User: The target is a putative PemK from Actinomycetes: MIRGAVYRVDLGEARRGHEQRSRRYGLVLSPTDMAWSVATIVPTSTRAQPAVFRPEIELGGVPTRFLVDQLRSIDVRFLHGEPAYFLHREEFEEVEVAVSRYLGL
The starting binder is a nanobody, numbered sequentially along its chain: QVQLVESGGGLVQTGDSLRLSCAASGRIDDNYILGWFRQAPGKERELVAAIALYYDATYYADFAKGRFTISRDNAKNMLYLRMSSLKPEDTAVYYCAARKVRGSLSEAENYDYWGQGTQVTVSS

Computed backbone of the complex, before any changes:
Amino acid sequence: MIRGAVYRVDLGEARRGHEQRSRRYGLVLSPTDMAWSVATIVPTSTRAQPAVFRPEIELGGVPTRFLVDQLRSIDVRFLHGEPAYFLHREEFEEVEVAVSRYLGL
Amino acid sequence: QVQLVESGGGLVQTGDSLRLSCAASGRIDDNYILGWFRQAPGKERELVAAIALYYDATYYADFAKGRFTISRDNAKNMLYLRMSSLKPEDTAVYYCAARKVRGSLSEAENYDYWGQGTQVTVSS
């Protein structure tokens, strides 16, 4: 798993629409070079309520919120395929700031 | 704007190694992804390898893993593909490509800039 990459993700209880696999994503924050079975991700949503800790970034032309308040660790087998997106440096830094502020770091 | 020019293709024998080069001109910042695609006759273009510049992260298609290495020289604005243990199945036109629009790494339509391609032919 690559830090800064956005993967398609299956979160179990997360909605599974008939074509929603391309809209269910997680941004990996865990280190790239670790051989772990678990990755730490920020889930995304196009429908979640706005908040100061939910940066909005356009993915594939669609405004998408990064749900810092739902930061979680998941089994890497739930991260499907190749990276769907890489955030631009400025976008990734925005999410990093939001995570730091949310966690009081 | 980015212009890409490939070189280094040619005729080689099975088992040989070959290094492809891609000279990039124009401004390429950290938000670019650079990649190599190939297209065999009668087939669609397929991703060989890509590198996401800011993250210094590489991706390889399954057929390329262990045999091919993507790399870059930032000072010279060069992208390389070192191919080893070449097989007749690797015969194709190889393209250098660049993108800053987000989307799947393997989908050619997500790449905004393309070179003209360089032919690699692997004989038995």
Where does it sit?

Expert: It covers target residues E82 to F92, which run from a loop through a strand into a helix, and the neighbouring I2, R3 and G4. All structures and outcomes here are computed, with no experimental confirmation. Substitutions are always in the binder, and each design is compared with the parent sequence, the best one so far.

User: Is V101N/S104R predicted to be a poorer binder than the starting sequence?

Expert: No, it is predicted to bind better, and it becomes the parent sequence. CDR3 position 101 has no steady contact either way. Binder S104 hydrogen-bonds to target E82, whereas arginine only grazes target E82 and A84, so the contacts don't explain the gain.

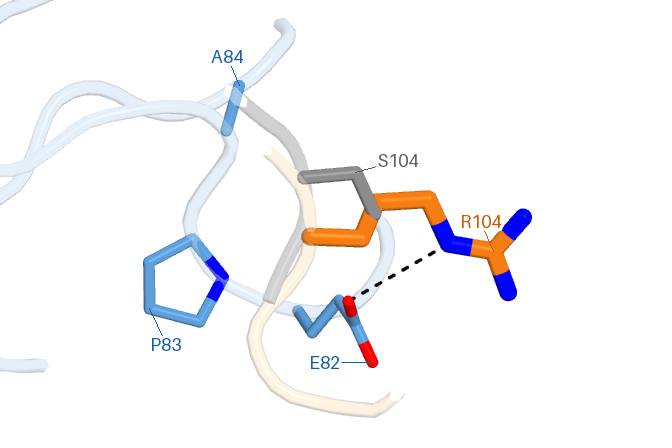
S104R near target E82, P83 and A84, with the old side chain gray, the new one orange and the target blue. Throughout, dashed lines are the polar contacts of just the one model drawn; a bond that most other predictions lack is treated as absent in the text.

User: Is R102L a predicted upgrade for binding?

Expert: No, it's a predicted downgrade. In CDR3, arginine lies against target Y85 and forms a salt bridge with target E91. Leucine touches target L59 and Y85 but cannot pair with a charge, which probably costs it in this parent sequence.

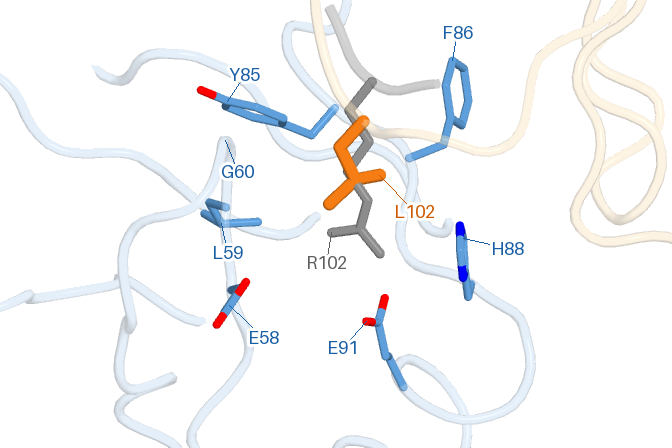
R102L with target L59, Y85 and E91.

User: True or false: Y55A/K100F binds less tightly in the predictions.

Expert: True, it is predicted to bind far less tightly, and no reliable pose emerges. In CDR2, Y55 rests against target R3, G4, F86, L87 and F92 and hydrogen-bonds to the L87 backbone. CDR3's K100 only brushes target H88. Removing the tyrosine ring is the likelier cause, though neither substitution is tested alone.

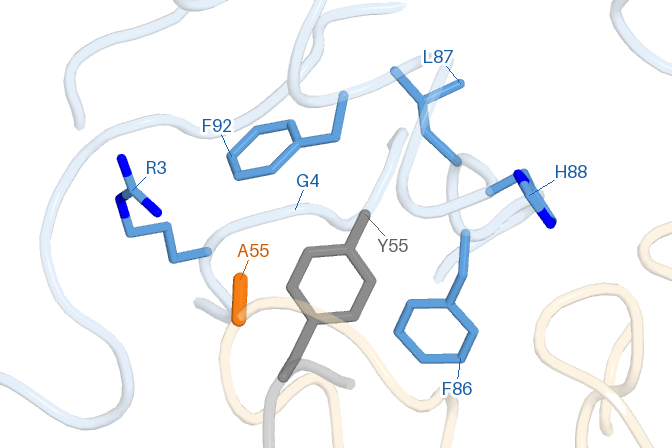
Y55A with target R3, F86, L87 and F92.

User: Does N31D/I33F/K100E/L105P do anything to predicted binding?

Expert: Yes, it greatly weakens predicted binding, leaving no dependable pose. In CDR1, N31 hydrogen-bonds to target E90 and the R89 backbone, so aspartate could meet repulsion from E90. Binder I33 and L105 both touch target F86, and proline lacks the backbone NH that L105 can offer target E82. Any of these could contribute, as could reversing the charge at binder 100.

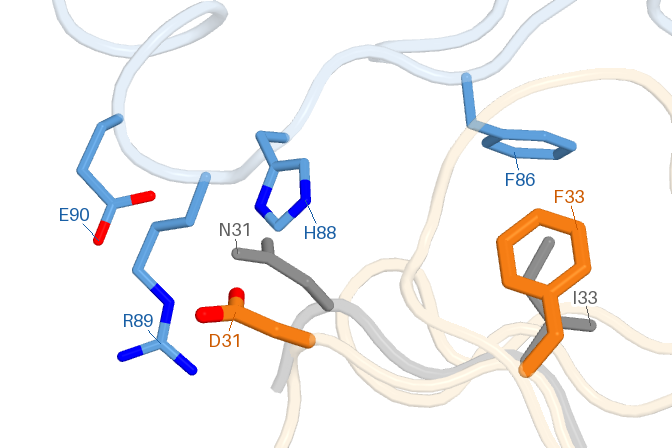
N31D/I33F with target F86, H88, R89 and E90.

User: Is Y55R/Y59W expected to be a poorer binder?

Expert: Yes, a far poorer one in the predictions. Binder R55 keeps contact with target F92 and pairs with target E96, but loses the hydrogen bond to target L87 and puts positive charge beside target R3. That seems a bad trade. In the same loop, W59 keeps tyrosine's contact with target E82 and adds P83, while binder A57 leaves target I2.

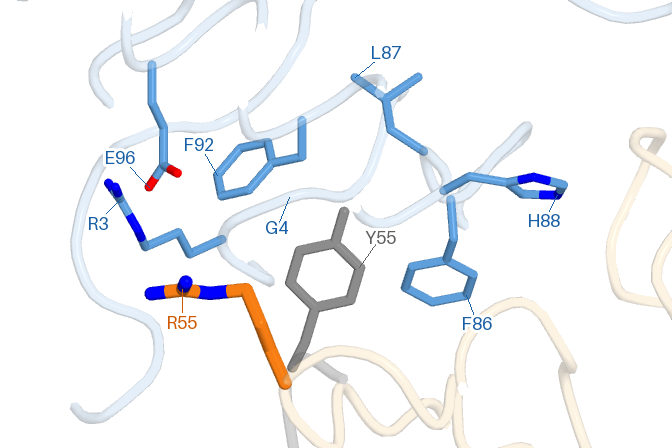
Y55R with target R3, F92 and E96.

User: Is R99Q an upgrade over the parent sequence in the models?

Expert: Yes, it's a predicted upgrade, and it is carried forward. Neither residue at this CDR3 position holds a steady target contact. However, binder R104 now settles against target A84 and forms a backbone-to-backbone hydrogen bond with it. The substitution may act indirectly, through the shape of the loop.

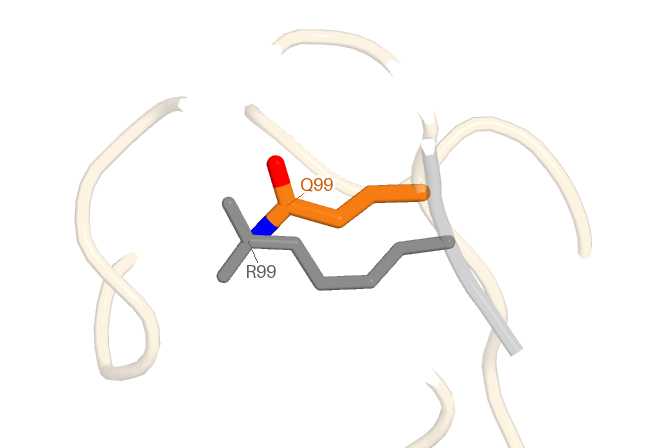
R99Q, with no target residue close enough to be drawn.

User: True or false: Q99R/R104S is predicted to bind less tightly.

Expert: True, predicted binding is weaker. Binder position 99 still stays clear of the target. Serine at 104 hydrogen-bonds to target E82 but gives up arginine's packing and its backbone bond to target A84. Binder R102 also loses its bond to the target E58 backbone and its packing against target E91, suggesting a wider loosening of CDR3.

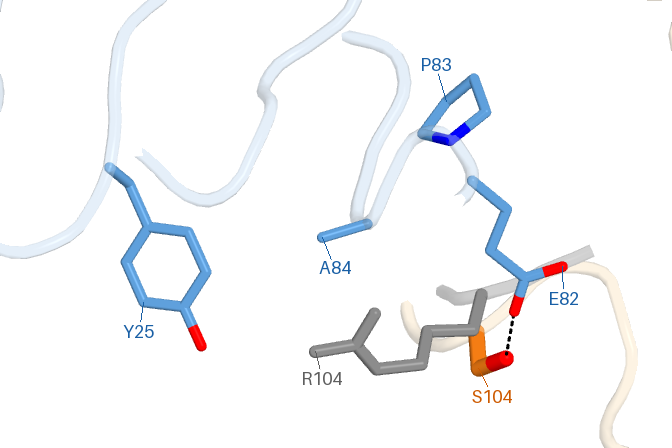
R104S with target E82, P83 and A84.

User: Does D30Q/G103T change modelled binding at all?

Expert: Yes, it weakens modelled binding. D30 in CDR1 forms a salt bridge with target R89, which neutral glutamine merely grazes. In CDR3, threonine, like glycine, only skims target A84 and Y85, and binder R102 stops packing against target E91. The lost salt bridge is a plausible cause, but it isn't isolated.

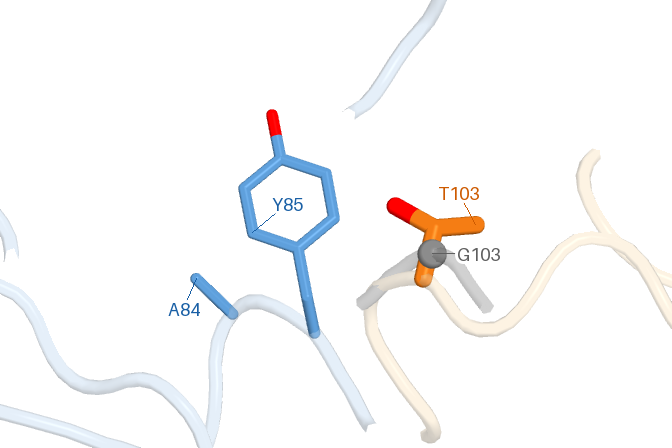
G103T beside target A84 and Y85.

User: Is R104S alone predicted to make a poorer binder?

Expert: Yes, a poorer binder by prediction, even with Q99 retained. Serine again trades packing against target E82 and A84, and the backbone bond to A84, for a hydrogen bond to E82. Arginine's long side chain probably helps seat CDR3 along the target strand.

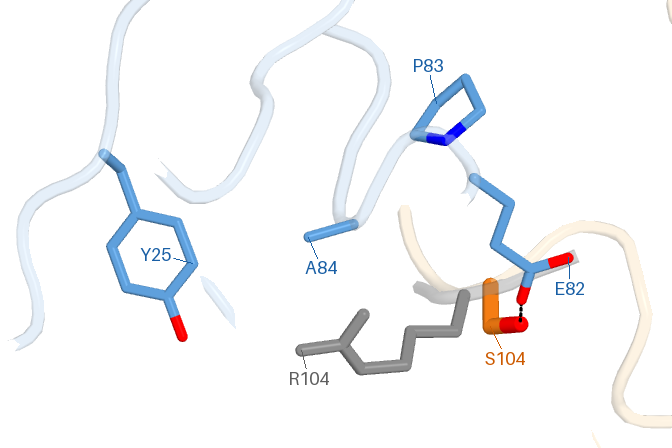
R104S near target Y25, E82 and A84.

User: Is A52I/R102L an upgrade for predicted binding?

Expert: Yes, it's a predicted upgrade, and both substitutions join the parent sequence. In CDR2, isoleucine offers target F86 more hydrophobic surface than alanine does. Leucine at 102 loses arginine's links to target E58 and E91 but keeps its packing against target F86 and H88 and its backbone bond to F86. Binder Y55 and A57 stop packing against target L87 and I2, respectively. Since R102L alone scores worse in an earlier parent sequence, I52 or the intervening R99Q may make the difference.

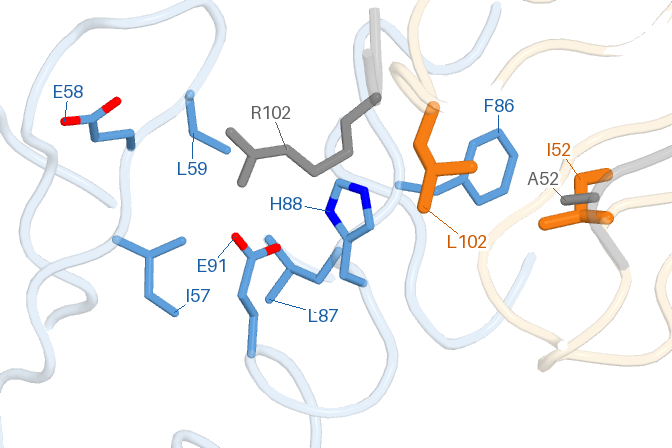
A52I/R102L with target F86, H88 and E91.

User: True or false: I33V/Y54R/L102M/S106P is expected to bind less tightly.

Expert: True, far less tightly in the predictions, with no trustworthy pose. Valine shortens a side chain touching target F86, and methionine replaces another. In CDR2, Y54 lies against target R89, where arginine could be repelled. In CDR3, proline removes the serine that hydrogen-bonds to target E82. The blame can't be divided among them.

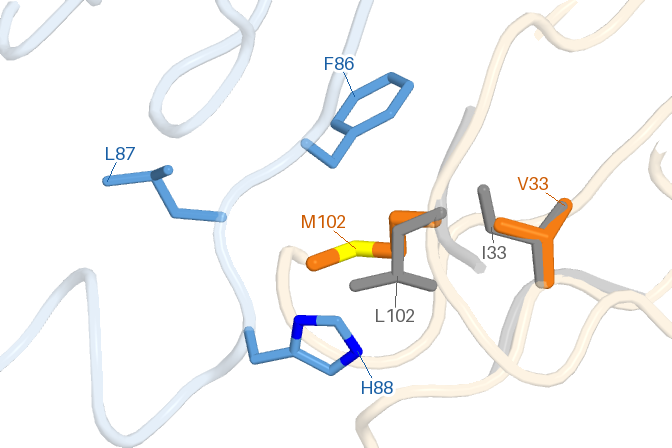
I33V/L102M laid onto the earlier design's pose, with target F86, L87 and H88.

User: Does D56N/Y59R/G103L/A108P affect predicted binding?

Expert: Yes, it strengthens predicted binding, and all four are kept. Binder Y59 only brushes target E82 and P83, whereas arginine lies against target I2 and forms a salt bridge with target D33. Leucine at 103 gives target Y85 a hydrophobic partner that glycine can't supply. Binder A57 regains target I2, and L105 regains its backbone bond to target E82. Binder positions 56 and 108 have no steady contact before or after, making R59 and L103 the likelier contributors.

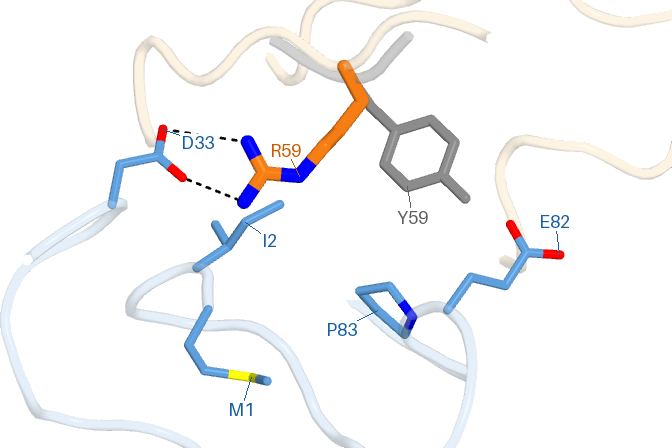
Y59R with target I2, D33, E82 and P83.

User: Is Y55F/L105Y a poorer binder in the models?

Expert: Yes, it is modelled as poorer. Phenylalanine keeps tyrosine's packing and adds target F86 and L87, but lacks a hydroxyl and loses the hydrogen bond to the L87 backbone. Tyrosine at 105 keeps leucine's contacts and also leans on target E82, while binder R104 loses its backbone bond to target A84. The extra packing apparently can't repay the lost hydrogen bonds.

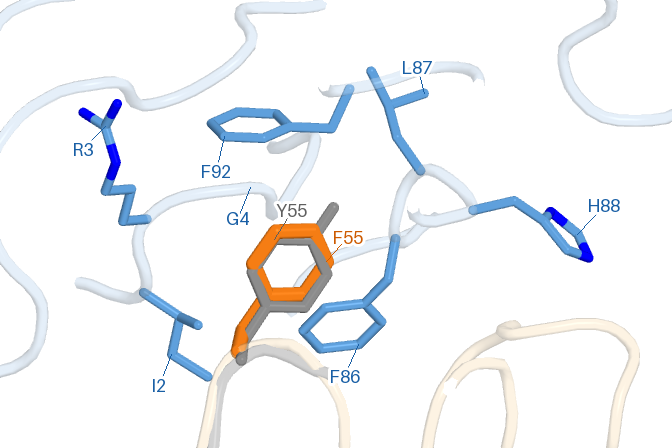
Y55F with target R3, F86, L87 and F92.

User: Is Y54F/Y55L/L105V/S106G a predicted upgrade?

Expert: No, it's a large predicted downgrade, without a credible pose. Binder 54 loses its hydroxyl near target R89, and 55 loses both its ring and the group that bonds to target L87. Valine has less reach toward target F86, and glycine has no side chain to bond with target E82. These losses may compound.

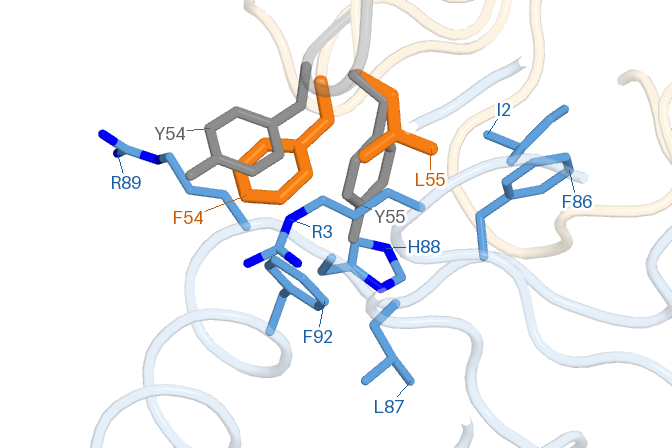
Y54F/Y55L laid onto the earlier design's pose, with target L87, R89 and F92.

User: True or false: Y54S/S106N has weaker predicted binding.

Expert: True, predicted binding is far weaker. Serine at 54 hardly reaches target R89, which the tyrosine ring lies against. Asparagine at 106 loses serine's side-chain and backbone bonds to target E82. Binder R104 loses its packing on target E82 and its bond to A84, and binder K100 its backbone bond to target H88. New contacts from binder D30 to target R89, and binder Y55 to target G4, don't appear to compensate.

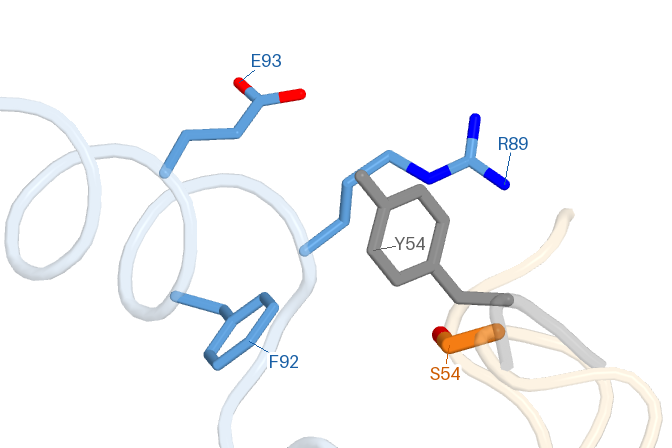
Y54S with target R89, F92 and E93.

User: Does I33F/A57I/L102F/R104Y do anything to computed binding?

Expert: Yes, it sharply weakens computed binding, and no pose is reliable. Binder I33 and L102 touch target F86, A57 touches target I2, and R104 lies along target E82 and A84. Three new rings and a larger residue at 57 may crowd these contacts, though that is conjecture.

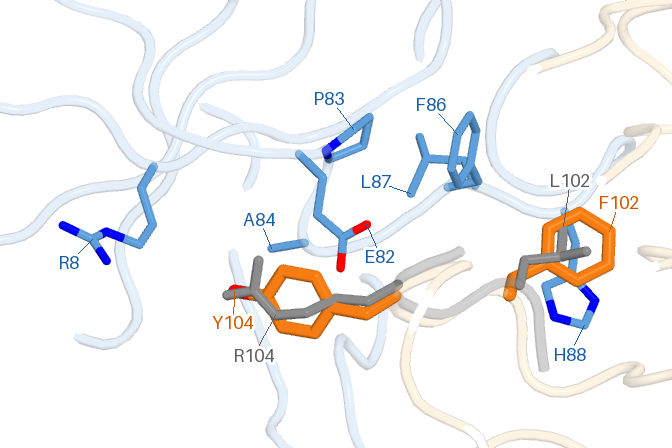
L102F/R104Y with target E82, A84, F86 and H88.

User: Which design is best overall?

Expert: The one carrying A52I/D56N/Y59R/R99Q/V101N/R102L/G103L/S104R/A108P. It is predicted to bind far better than the start, with a confidently modelled interface.
Its sequence is: QVQLVESGGGLVQTGDSLRLSCAASGRIDDNYILGWFRQAPGKERELVAAIILYYNATRYADFAKGRFTISRDNAKNMLYLRMSSLKPEDTAVYYCAAQKNLLRLSEPENYDYWGQGTQVTVSS

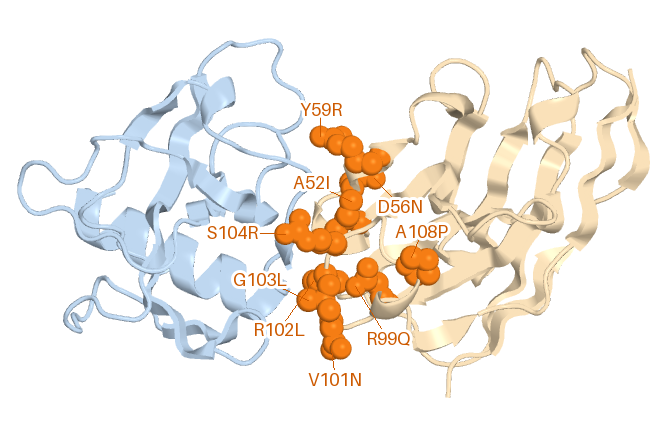
The whole final complex, with the target pale blue, the binder pale orange and side chains that differ from the start as orange spheres.

User: What does this target want from a binder?

Expert: The predictions favor aliphatic side chains around target F86, at binder 33, 52, 102 and 105, plus leucine at 103 against target Y85. CDR3 follows the target strand through backbone hydrogen bonds at 102 and 104, with arginine preferred over serine at 104. Glutamine beats arginine at 99 without touching the target.

Around that core, they favor binder Y55 for its ring and its bond to target L87, Y54 and D30 against target R89, N31 toward target E90, R59 opposite target D33, and S106 bonding to target E82.

They disfavor replacing either of those tyrosines or S106, adding rings around target F86, and putting positive charge beside target R3 or R89. Most of this comes from combined substitutions, so individual preferences remain inferences.